Client: The target is a CHY-type domain-containing protein from Micrococcales: MRDAPLDSHGIRVHGLPIDAETRCVHWNGPSDVVAIRFHCCDRFYPCHDCHEAVADHPSEVWDADEREVHALLCGACGATHAIETYLGVESCPACGAAFNPGCRLHRHLYFG

The starting nanobody is: EVQLVESGGGLVQAGGSLRLSCVASGIAISSLRIAWYRQPPGNERDWVATIYRDRIRYADSVKGRFTVSRDNAKNTLYLQMNSLEPEDTATYYCWDSFNNIWGQGTLVTVSS

Backbone model:
Amino acid sequence: MRDAPLDSHGIRVHGLPIDAETRCVHWNGPSDVVAIRFHCCDRFYPCHDCHEAVADHPSEVWDADEREVHALLCGACGATHAIETYLGVESCPACGAAFNPGCRLHRHLYFG
Amino acid sequence: EVQLVESGGGLVQAGGSLRLSCVASGIAISSLRIAWYRQPPGNERDWVATIYRDRIRYADSVKGRFTVSRDNAKNTLYLQMNSLEPEDTATYYCWDSFNNIWGQGTLVTVSS
């Protein structure tokens, strides 16, 4: 698959996003407004499948001592959050947008 | 309290070299995970390189041409840019990923 980046609030989101709130071809419901900065390349992707579809390298998880890194983008408002903050919430602390609760099942794909 | 100030940008001919500096204040640069980003005219910021502890990583587009180094005594991060191409024209920023602090940027223009 070819990378088809879009801008979300001045931040480039790689992979296969379909709108400026970081919904993608894989996850495009109303609450699918999260993009993750990947440890391997420091780029935002809407989901792990987007990274695997377009990246020329394997994904890497963030180390447990890196949880202060601002690796979470809320596509609804453009705020970034530390990994530790994201892991403790169900909605954006800045704007209140709900995050898809199913993302909890995929956290191991991003965070160690 | 934490501040990052970039400098060293300017006009340079294709094939030339330039060294950028990012001076940190309010915190020891050795404790930070710092990245260089660049924003080409009319485009979004894009990742260039990251340093954390002894690990340095580069975007594929700059590998072999750009080198990151750190001088802890001067609390300064450097980006040595060699073999510059017109496509390297951008405003270059340093980013403290732990505190989500960006510098003001320094403009690099590469002419053919």
């Amino acid at each position: 698959m070819r990378d088809a980046p879009l801008d979300s609030h001045g931040i480039r989101v790689h992979g296969l996003p379909i709108d400026a709130e970081t919904r993608c071809v894989h996850w495009n419901g109303p609450s699918d407004v999260v993009a993750i900065r990947f440890h391997c390349c420091d780029r935002f992707y809407p989901c792990h499948d987007c990274h695997e579809a377009v990246a020329d390298h394997p994904s890497e998880v963030w180390d447990a001592d890196e949880r202060e890194v601002h690796a979470l983008l809320c596509g609804a408002c453009g705020a970034t959050h530390a990994i530790e903050t994201y892991l403790g919430v169900e909605s954006c602390p800045a704007c209140g947008a709900a995050f898809n609760p199913g993302c909890r099942l995929h956290r191991h794909l991003y965070f160690g | 309290e934490v501040q990052l100030v970039e400098s060293g940008g300017g006009l340079v001919q294709a094939g030339g070299s330039l060294r950028l500096s990012c001076v940190a204040s309010g915190i020891a640069i050795s404790s930070l995970r710092i990245a260089w980003y660049r924003q080409p005219p009319g485009n979004e910021r894009d990742w260039v390189a990251t340093i954390y502890r002894d690990r340095i990583r580069y975007a594929d587009s700059v590998k072999g041409r750009f080198t990151v180094s750190r001088d802890n005594a001067k609390n300064t991060l450097y980006l040595q840019m060699n073999s510059l191409e017109p496509e390297d024209t951008a405003t270059y920023y340093c980013w403290d990923s732990f505190n989500n602090i960006w510098g003001q940027g320094t403009l690099v223009t590469v002419s053919s």

Consultant: Every structure and binding outcome here comes from computation, not measurement.

Client: The first candidate is R33->W/Y52->N, numbered sequentially along the nanobody. Say whether it raises predicted binding.

Consultant: It doesn't; it lowers it. In the starting binder, R33 in CDR1 forms salt bridges with target D42 and E66 and rests against target W62, while Y52 in CDR2 lies against that same E66. The variant has no reliable modelled placement. Tryptophan cannot pair with acidic groups as arginine does, which is a plausible cause, though either mutation could contribute. The starting design remains the incumbent.

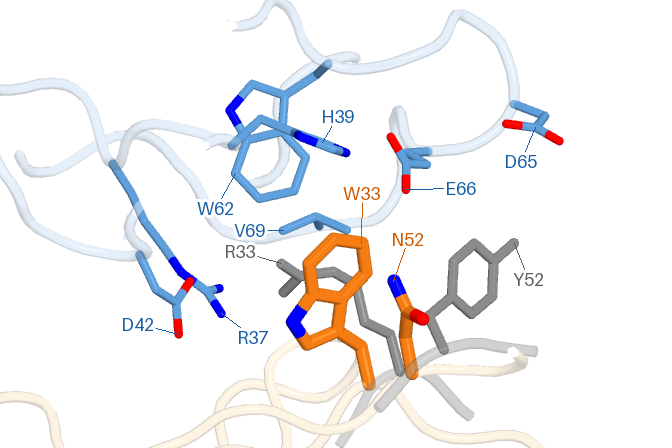
R33->W/Y52->N near target D42, W62 and E66, with old side chains gray, new ones orange and target residues blue. Here and below, any dashes link polar atoms that lie close in one sampled model; a bond that most other predictions lack is treated as absent in the text.

Client: Does S97->A/F98->H outperform the incumbent at predicted binding?

Consultant: Yes, by a wide margin. Both positions are in CDR3. A97 keeps the serine's contact with target V69 but loses its backbone hydrogen bond to target H70. Where F98 lay against target E68 and V69, H98 only grazes E68. Elsewhere, binder R33 gains a hydrogen bond to the backbone of target H39, binder E44 meets target I11, and binder R45 pairs backbones with target G10. A looser CDR3 may let the rest of the nanobody settle better. Both mutations carry forward, with their shares of the gain unresolved.

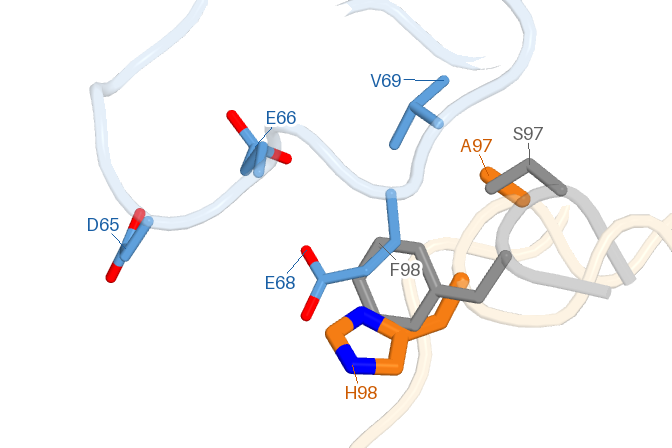
S97->A/F98->H beside target E66, E68 and V69.

Client: Is D54->G/A97->S predicted to be a gain-of-affinity change?

Consultant: No, predicted affinity drops sharply. Position 54 in CDR2 has no steady target contact before or after. S97 trades alanine's contact with target V69 for hydrogen bonds to target R37 and the H70 backbone. Meanwhile, binder N100 shifts its hydrogen bond from target H70 to T80, and binder R33 loses its bond to the target's H39 backbone. The new local bonds may come at the expense of the wider fit, although glycine could also loosen CDR2. The incumbent stays.

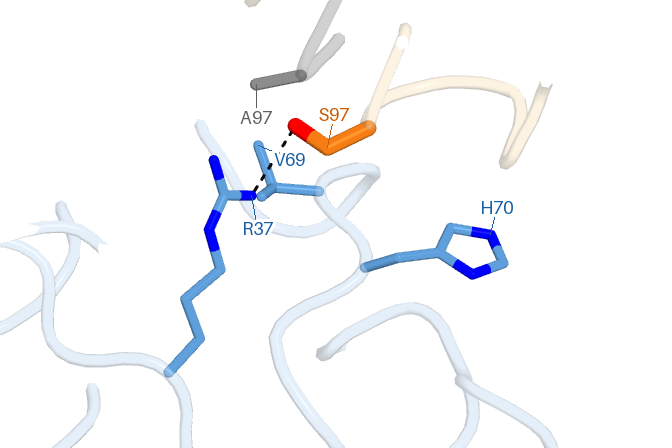
A97->S with target R37, V69 and H70.

Client: Does R55->G/R57->Y retain less predicted affinity than the incumbent?

Consultant: Yes, far less. In the incumbent, these CDR2 arginines each form a salt bridge with target E60, and R57 also leans on target C40. No dependable pose emerges for the variant. Neither glycine nor tyrosine is positively charged, so leaving E60 without its partners is the likely cost.

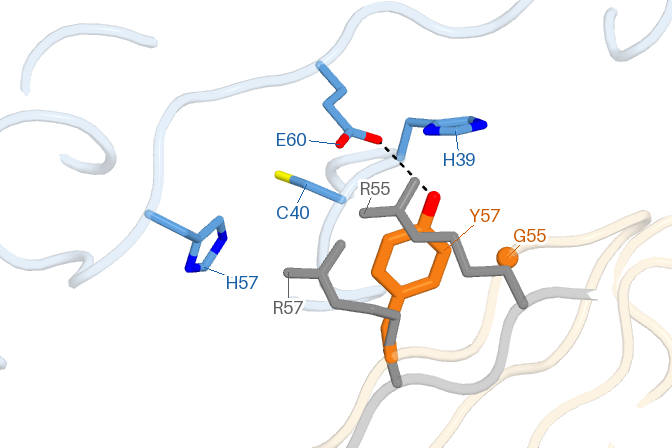
R55->G/R57->Y near target C40 and E60.

Client: Is R33->S/A97->P expected to bind more tightly or more loosely than the incumbent?

Consultant: Much more loosely, by prediction, and its position on the target is uncertain. Serine is too short to replace the reach of binder R33 to target H39, D42, W62 and E66. Proline restricts the CDR3 backbone where alanine sat against target V69. Either could do the damage.

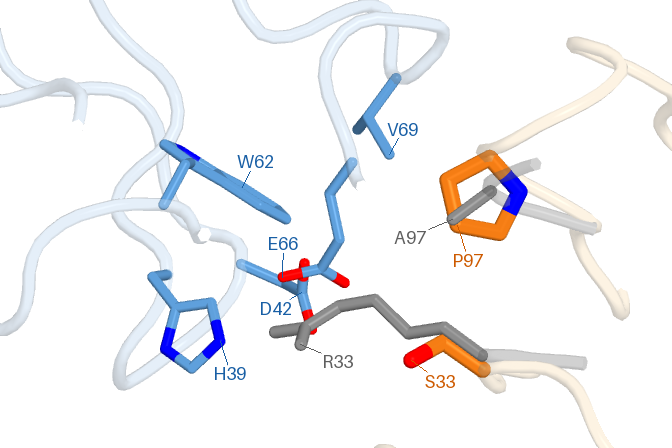
R33->S/A97->P laid onto the earlier pose, with target H39, D42, W62 and V69.

Client: Say whether S31->K/A59->Q raises predicted binding.

Consultant: It does. In CDR2, A59 only brushes target R43, whereas the longer glutamine forms a hydrogen bond with it; an amide oxygen is a natural acceptor for arginine. Position 31 in CDR1 makes no lasting target contact as serine or lysine. The contacts point to Q59, but a contribution from the lysine's charge cannot be excluded. This candidate becomes the incumbent.

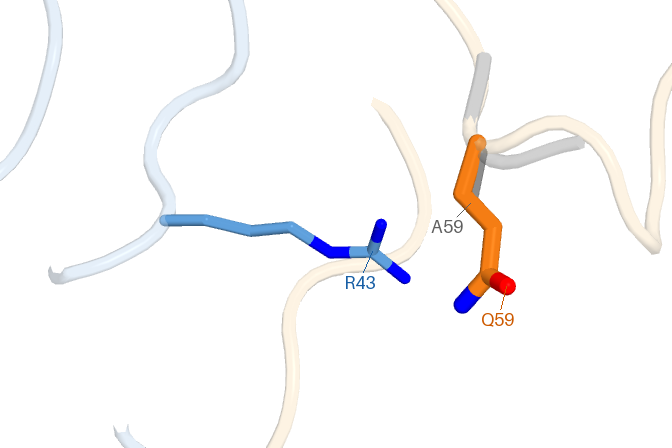
A59->Q beside target R43.

Client: Does Y52->Q/R55->M outperform the new incumbent at modelled binding?

Consultant: No, it is predicted to underperform badly, with no well-defined complex. Binder Y52 has only a light contact with target E66, while binder R55 forms a salt bridge with target E60. Methionine keeps much of arginine's length without its charge, which suggests that length is not enough, though losing the aromatic ring may matter too.

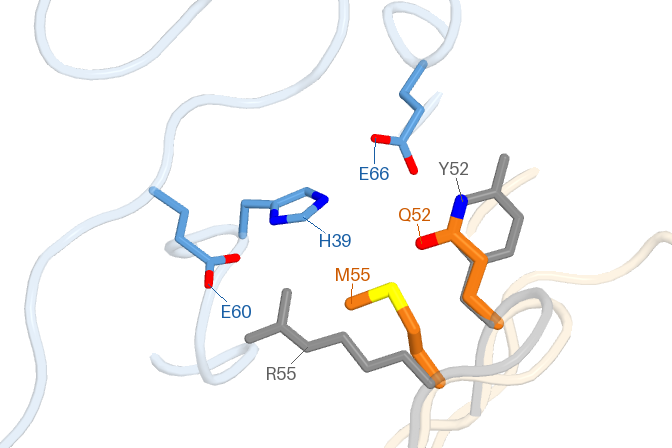
Y52->Q/R55->M overlaid on the earlier pose, with target H39, E60 and E66.

Client: Is R33->K/R55->K a gain-of-affinity change in the predictions?

Consultant: No, it greatly reduces predicted affinity and leaves the pose unresolved. Both positions stay positive, so charge alone appears insufficient. Binder R33 hydrogen-bonds to target H39, pairs with D42 and lies against W62, a combination suited to arginine's flat, branched tip. Lysine may fail to reproduce that, or the grip of binder R55 on target E60.

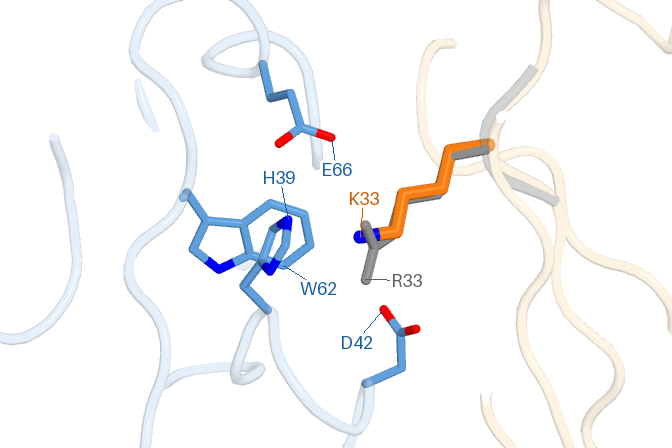
R33->K placed on the earlier pose, among target H39, D42, W62 and E66.

Client: Does R33->A/H98->Y retain less computed affinity than the incumbent?

Consultant: Yes, much less. Alanine removes the side chain that reaches target H39, D42 and W62. Tyrosine puts a larger ring where binder H98 just skims target E68. The variant cannot be placed reliably, so what that ring does is unknown; the missing arginine could account for the loss by itself.

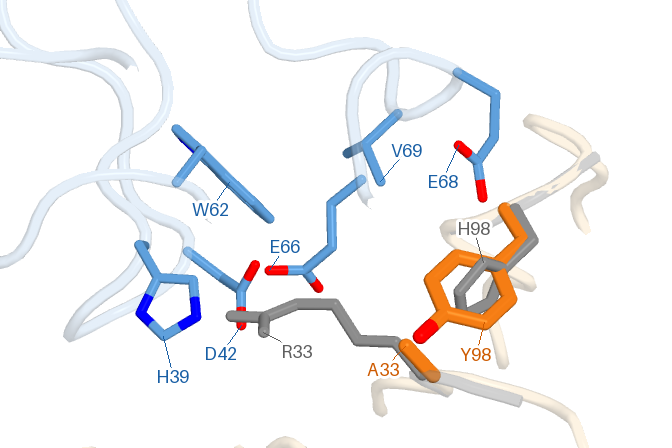
R33->A/H98->Y on the earlier pose, with target D42, W62, E66 and E68.

Client: Should R33->T/A97->Q bind more tightly or more loosely than the incumbent?

Consultant: The prediction is far more loosely, with no settled binding geometry. Threonine can form hydrogen bonds, but it lacks the length and charge that binder R33 brings to target D42. Glutamine may also crowd the spot where binder A97 meets target V69.

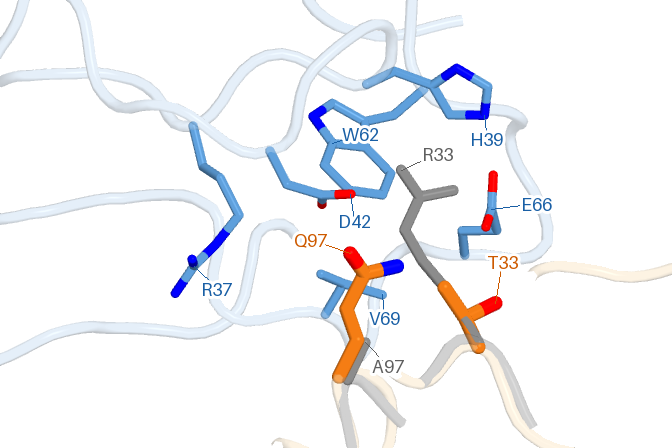
R33->T/A97->Q superimposed on the earlier pose, near target R37, D42, W62 and V69.

Client: Say whether R33->G/Q59->R raises modelled binding.

Consultant: It doesn't; predicted binding falls steeply, and no trustworthy pose remains. Glycine strips away the side chain at binder position 33. At 59, a hydrogen-bond partner for target R43 becomes a positive charge that could repel it. Adding an arginine there does not appear to make up for removing the one at target D42.

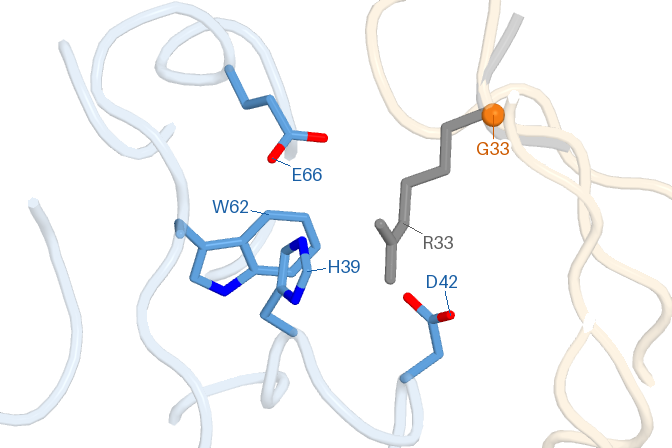
R33->G laid onto the earlier pose, with target H39, D42, W62 and E66.

Client: Does R33->V/T50->I outperform the incumbent at predicted binding?

Consultant: No, it falls far short. Both original residues engage target D42: R33 through a salt bridge, and T50 in CDR2 through a hydrogen bond and close contact. Valine and isoleucine offer a carboxylate only hydrocarbon. The variant's placement is unclear, but depriving D42 of polar partners is a reasonable explanation.

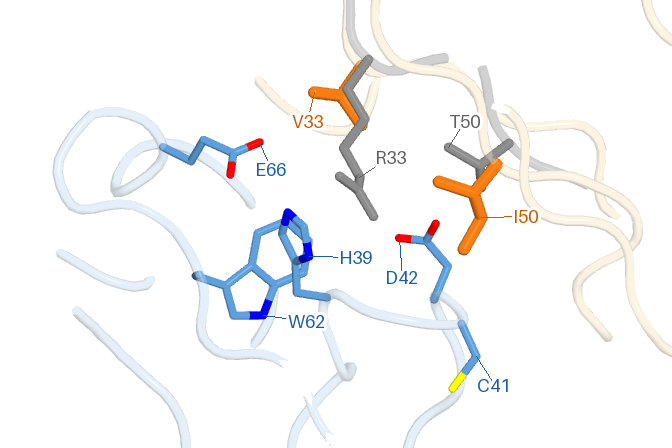
R33->V/T50->I on the earlier pose, beside target H39, C41, D42 and W62.

Client: Is Y52->N/R55->M expected to gain affinity?

Consultant: No, a large loss is expected, without a convincing pose. The salt bridge from binder R55 to target E60 is again removed, along with the ring near target E66. Asparagine at 52 gives the same kind of result as glutamine. Since both candidates lose the tyrosine and carry M55, they cannot show which loss matters more.

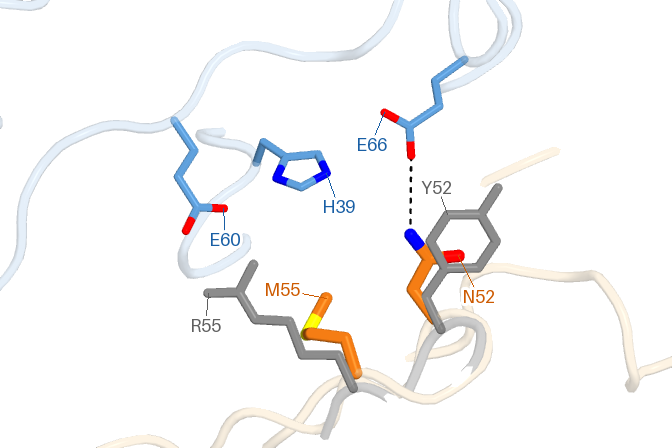
Y52->N/R55->M near target H39, E60 and E66.

Client: Does R33->F/N100->R retain less predicted affinity than the incumbent?

Consultant: Yes, a great deal less, and the complex is poorly defined. Phenylalanine might suit target W62, but it cannot supply arginine's polar bonds to target H39 and D42. In CDR3, N100 nestles against target H70 and hydrogen-bonds to it, a fit that a long, charged side chain may spoil.

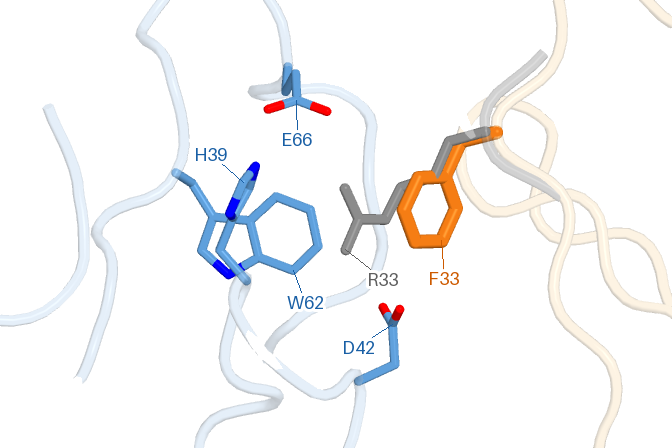
R33->F overlaid on the earlier pose, with target H39, D42, W62 and E66.

Client: Does T50->L/Y52->V bind more tightly or more loosely than the incumbent in the predictions?

Consultant: It is predicted to bind far more loosely, and in a different pose. Binder T50 had hydrogen-bonded to target D42, with Y52 at the edge of target E66. Now L50 contacts target L16, I18 and V25, and V52 contacts target I18, V25 and N28. The nonpolar pair seems to favor a greasier patch that is a poor substitute for the original site. The incumbent is unchanged.

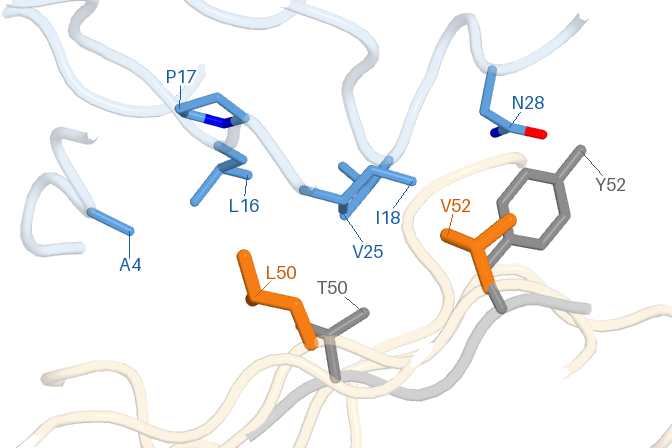
T50->L/Y52->V with the old binder laid onto the new pose, near target L16, I18, V25 and N28.

Client: Say whether A97->T/H98->V raises predicted binding.

Consultant: It doesn't; it lowers it greatly. T97 exchanges alanine's contact with target V69 for a backbone hydrogen bond to target H70, and V98 sits against target E68 and V69 more fully than histidine did. But binder R33 loses its bond to the target's H39 backbone and approaches the like-charged target R37. Binder Y37 loses its hydrogen bond to that arginine, and binder N100 switches its bond from target H70 to T80. This echoes the return to serine at 97, suggesting that this CDR3 arrangement disturbs better contacts elsewhere. Neither mutation is kept.

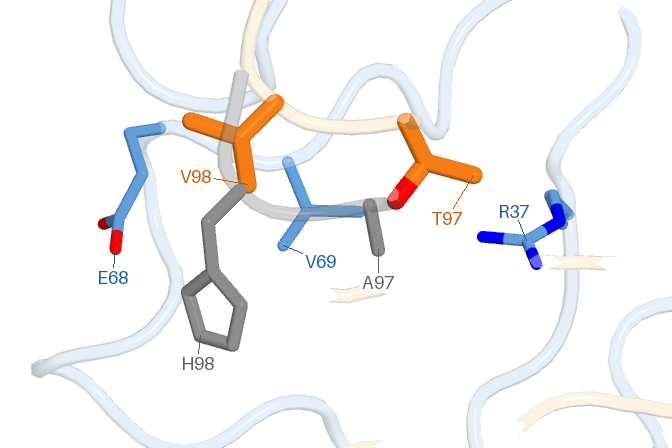
A97->T/H98->V with target R37, E68 and V69.

Client: Does R53->K/A97->G outperform the incumbent at computed binding?

Consultant: Yes, it is predicted to outperform it. Position 53 in CDR2 only grazes target D65 as either arginine or lysine. Where A97 pressed against target V69, G97 lightly touches target E68, V69 and H70, and binder H98 gains a hydrogen bond to target E66. Glycine's small size and flexibility may let the histidine reach that acid, though its effect is not isolated from the lysine's. Both mutations carry forward.

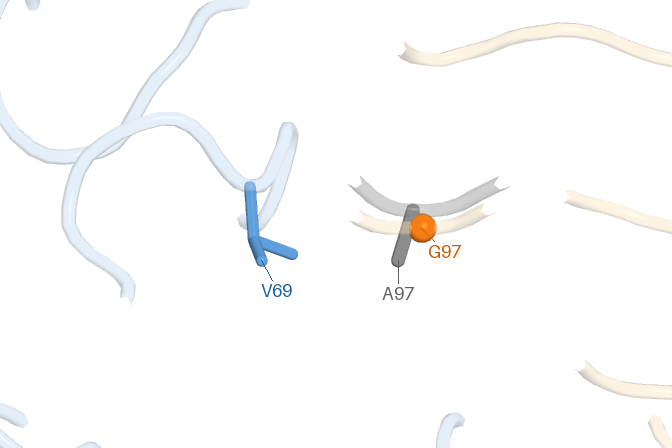
A97->G beside target V69.

Client: Which design is best overall?

Consultant: That last candidate, which is predicted to bind far better than the start and differs from it by S31->K/R53->K/A59->Q/S97->G/F98->H. Its sequence is: EVQLVESGGGLVQAGGSLRLSCVASGIAISKLRIAWYRQPPGNERDWVATIYKDRIRYQDSVKGRFTVSRDNAKNTLYLQMNSLEPEDTATYYCWDGHNNIWGQGTLVTVSS

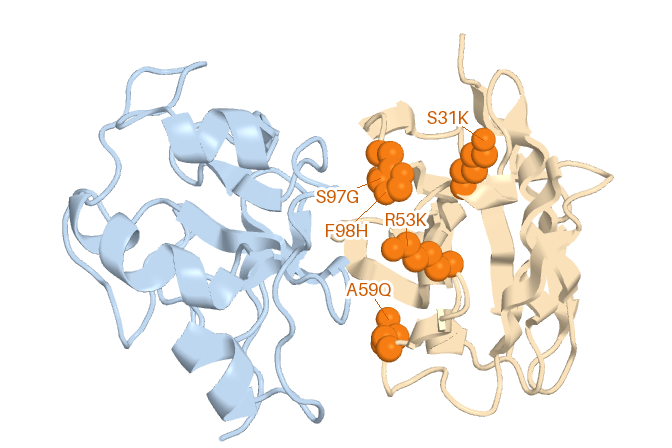
The final complex, with the target pale blue, the binder pale orange and side chains that differ from the start as orange spheres.

Client: What does this target want from a binder?

Consultant: The predictions favor well-placed partners for its acidic residues: arginine at binder 33 for target D42 and E66, alongside H39 and W62; threonine at 50 for D42; and arginines at 55 and 57 for target E60. Binder Y52 lies against target E66, and Q59 hydrogen-bonds to target R43. The framework also takes part, though it is never varied: Y37 bonds to target R37, and binder residues 44 to 47 meet the target around R12 and R43.

In CDR3, the predictions favor glycine or alanine at 97 with histidine at 98, keeping N100 against target H70. They disfavor serine or threonine at 97, aliphatic replacements at 50 and 52, and every replacement tried for R33 or R55, even lysine. All the mutations come in pairs, so these preferences for single positions remain inferences.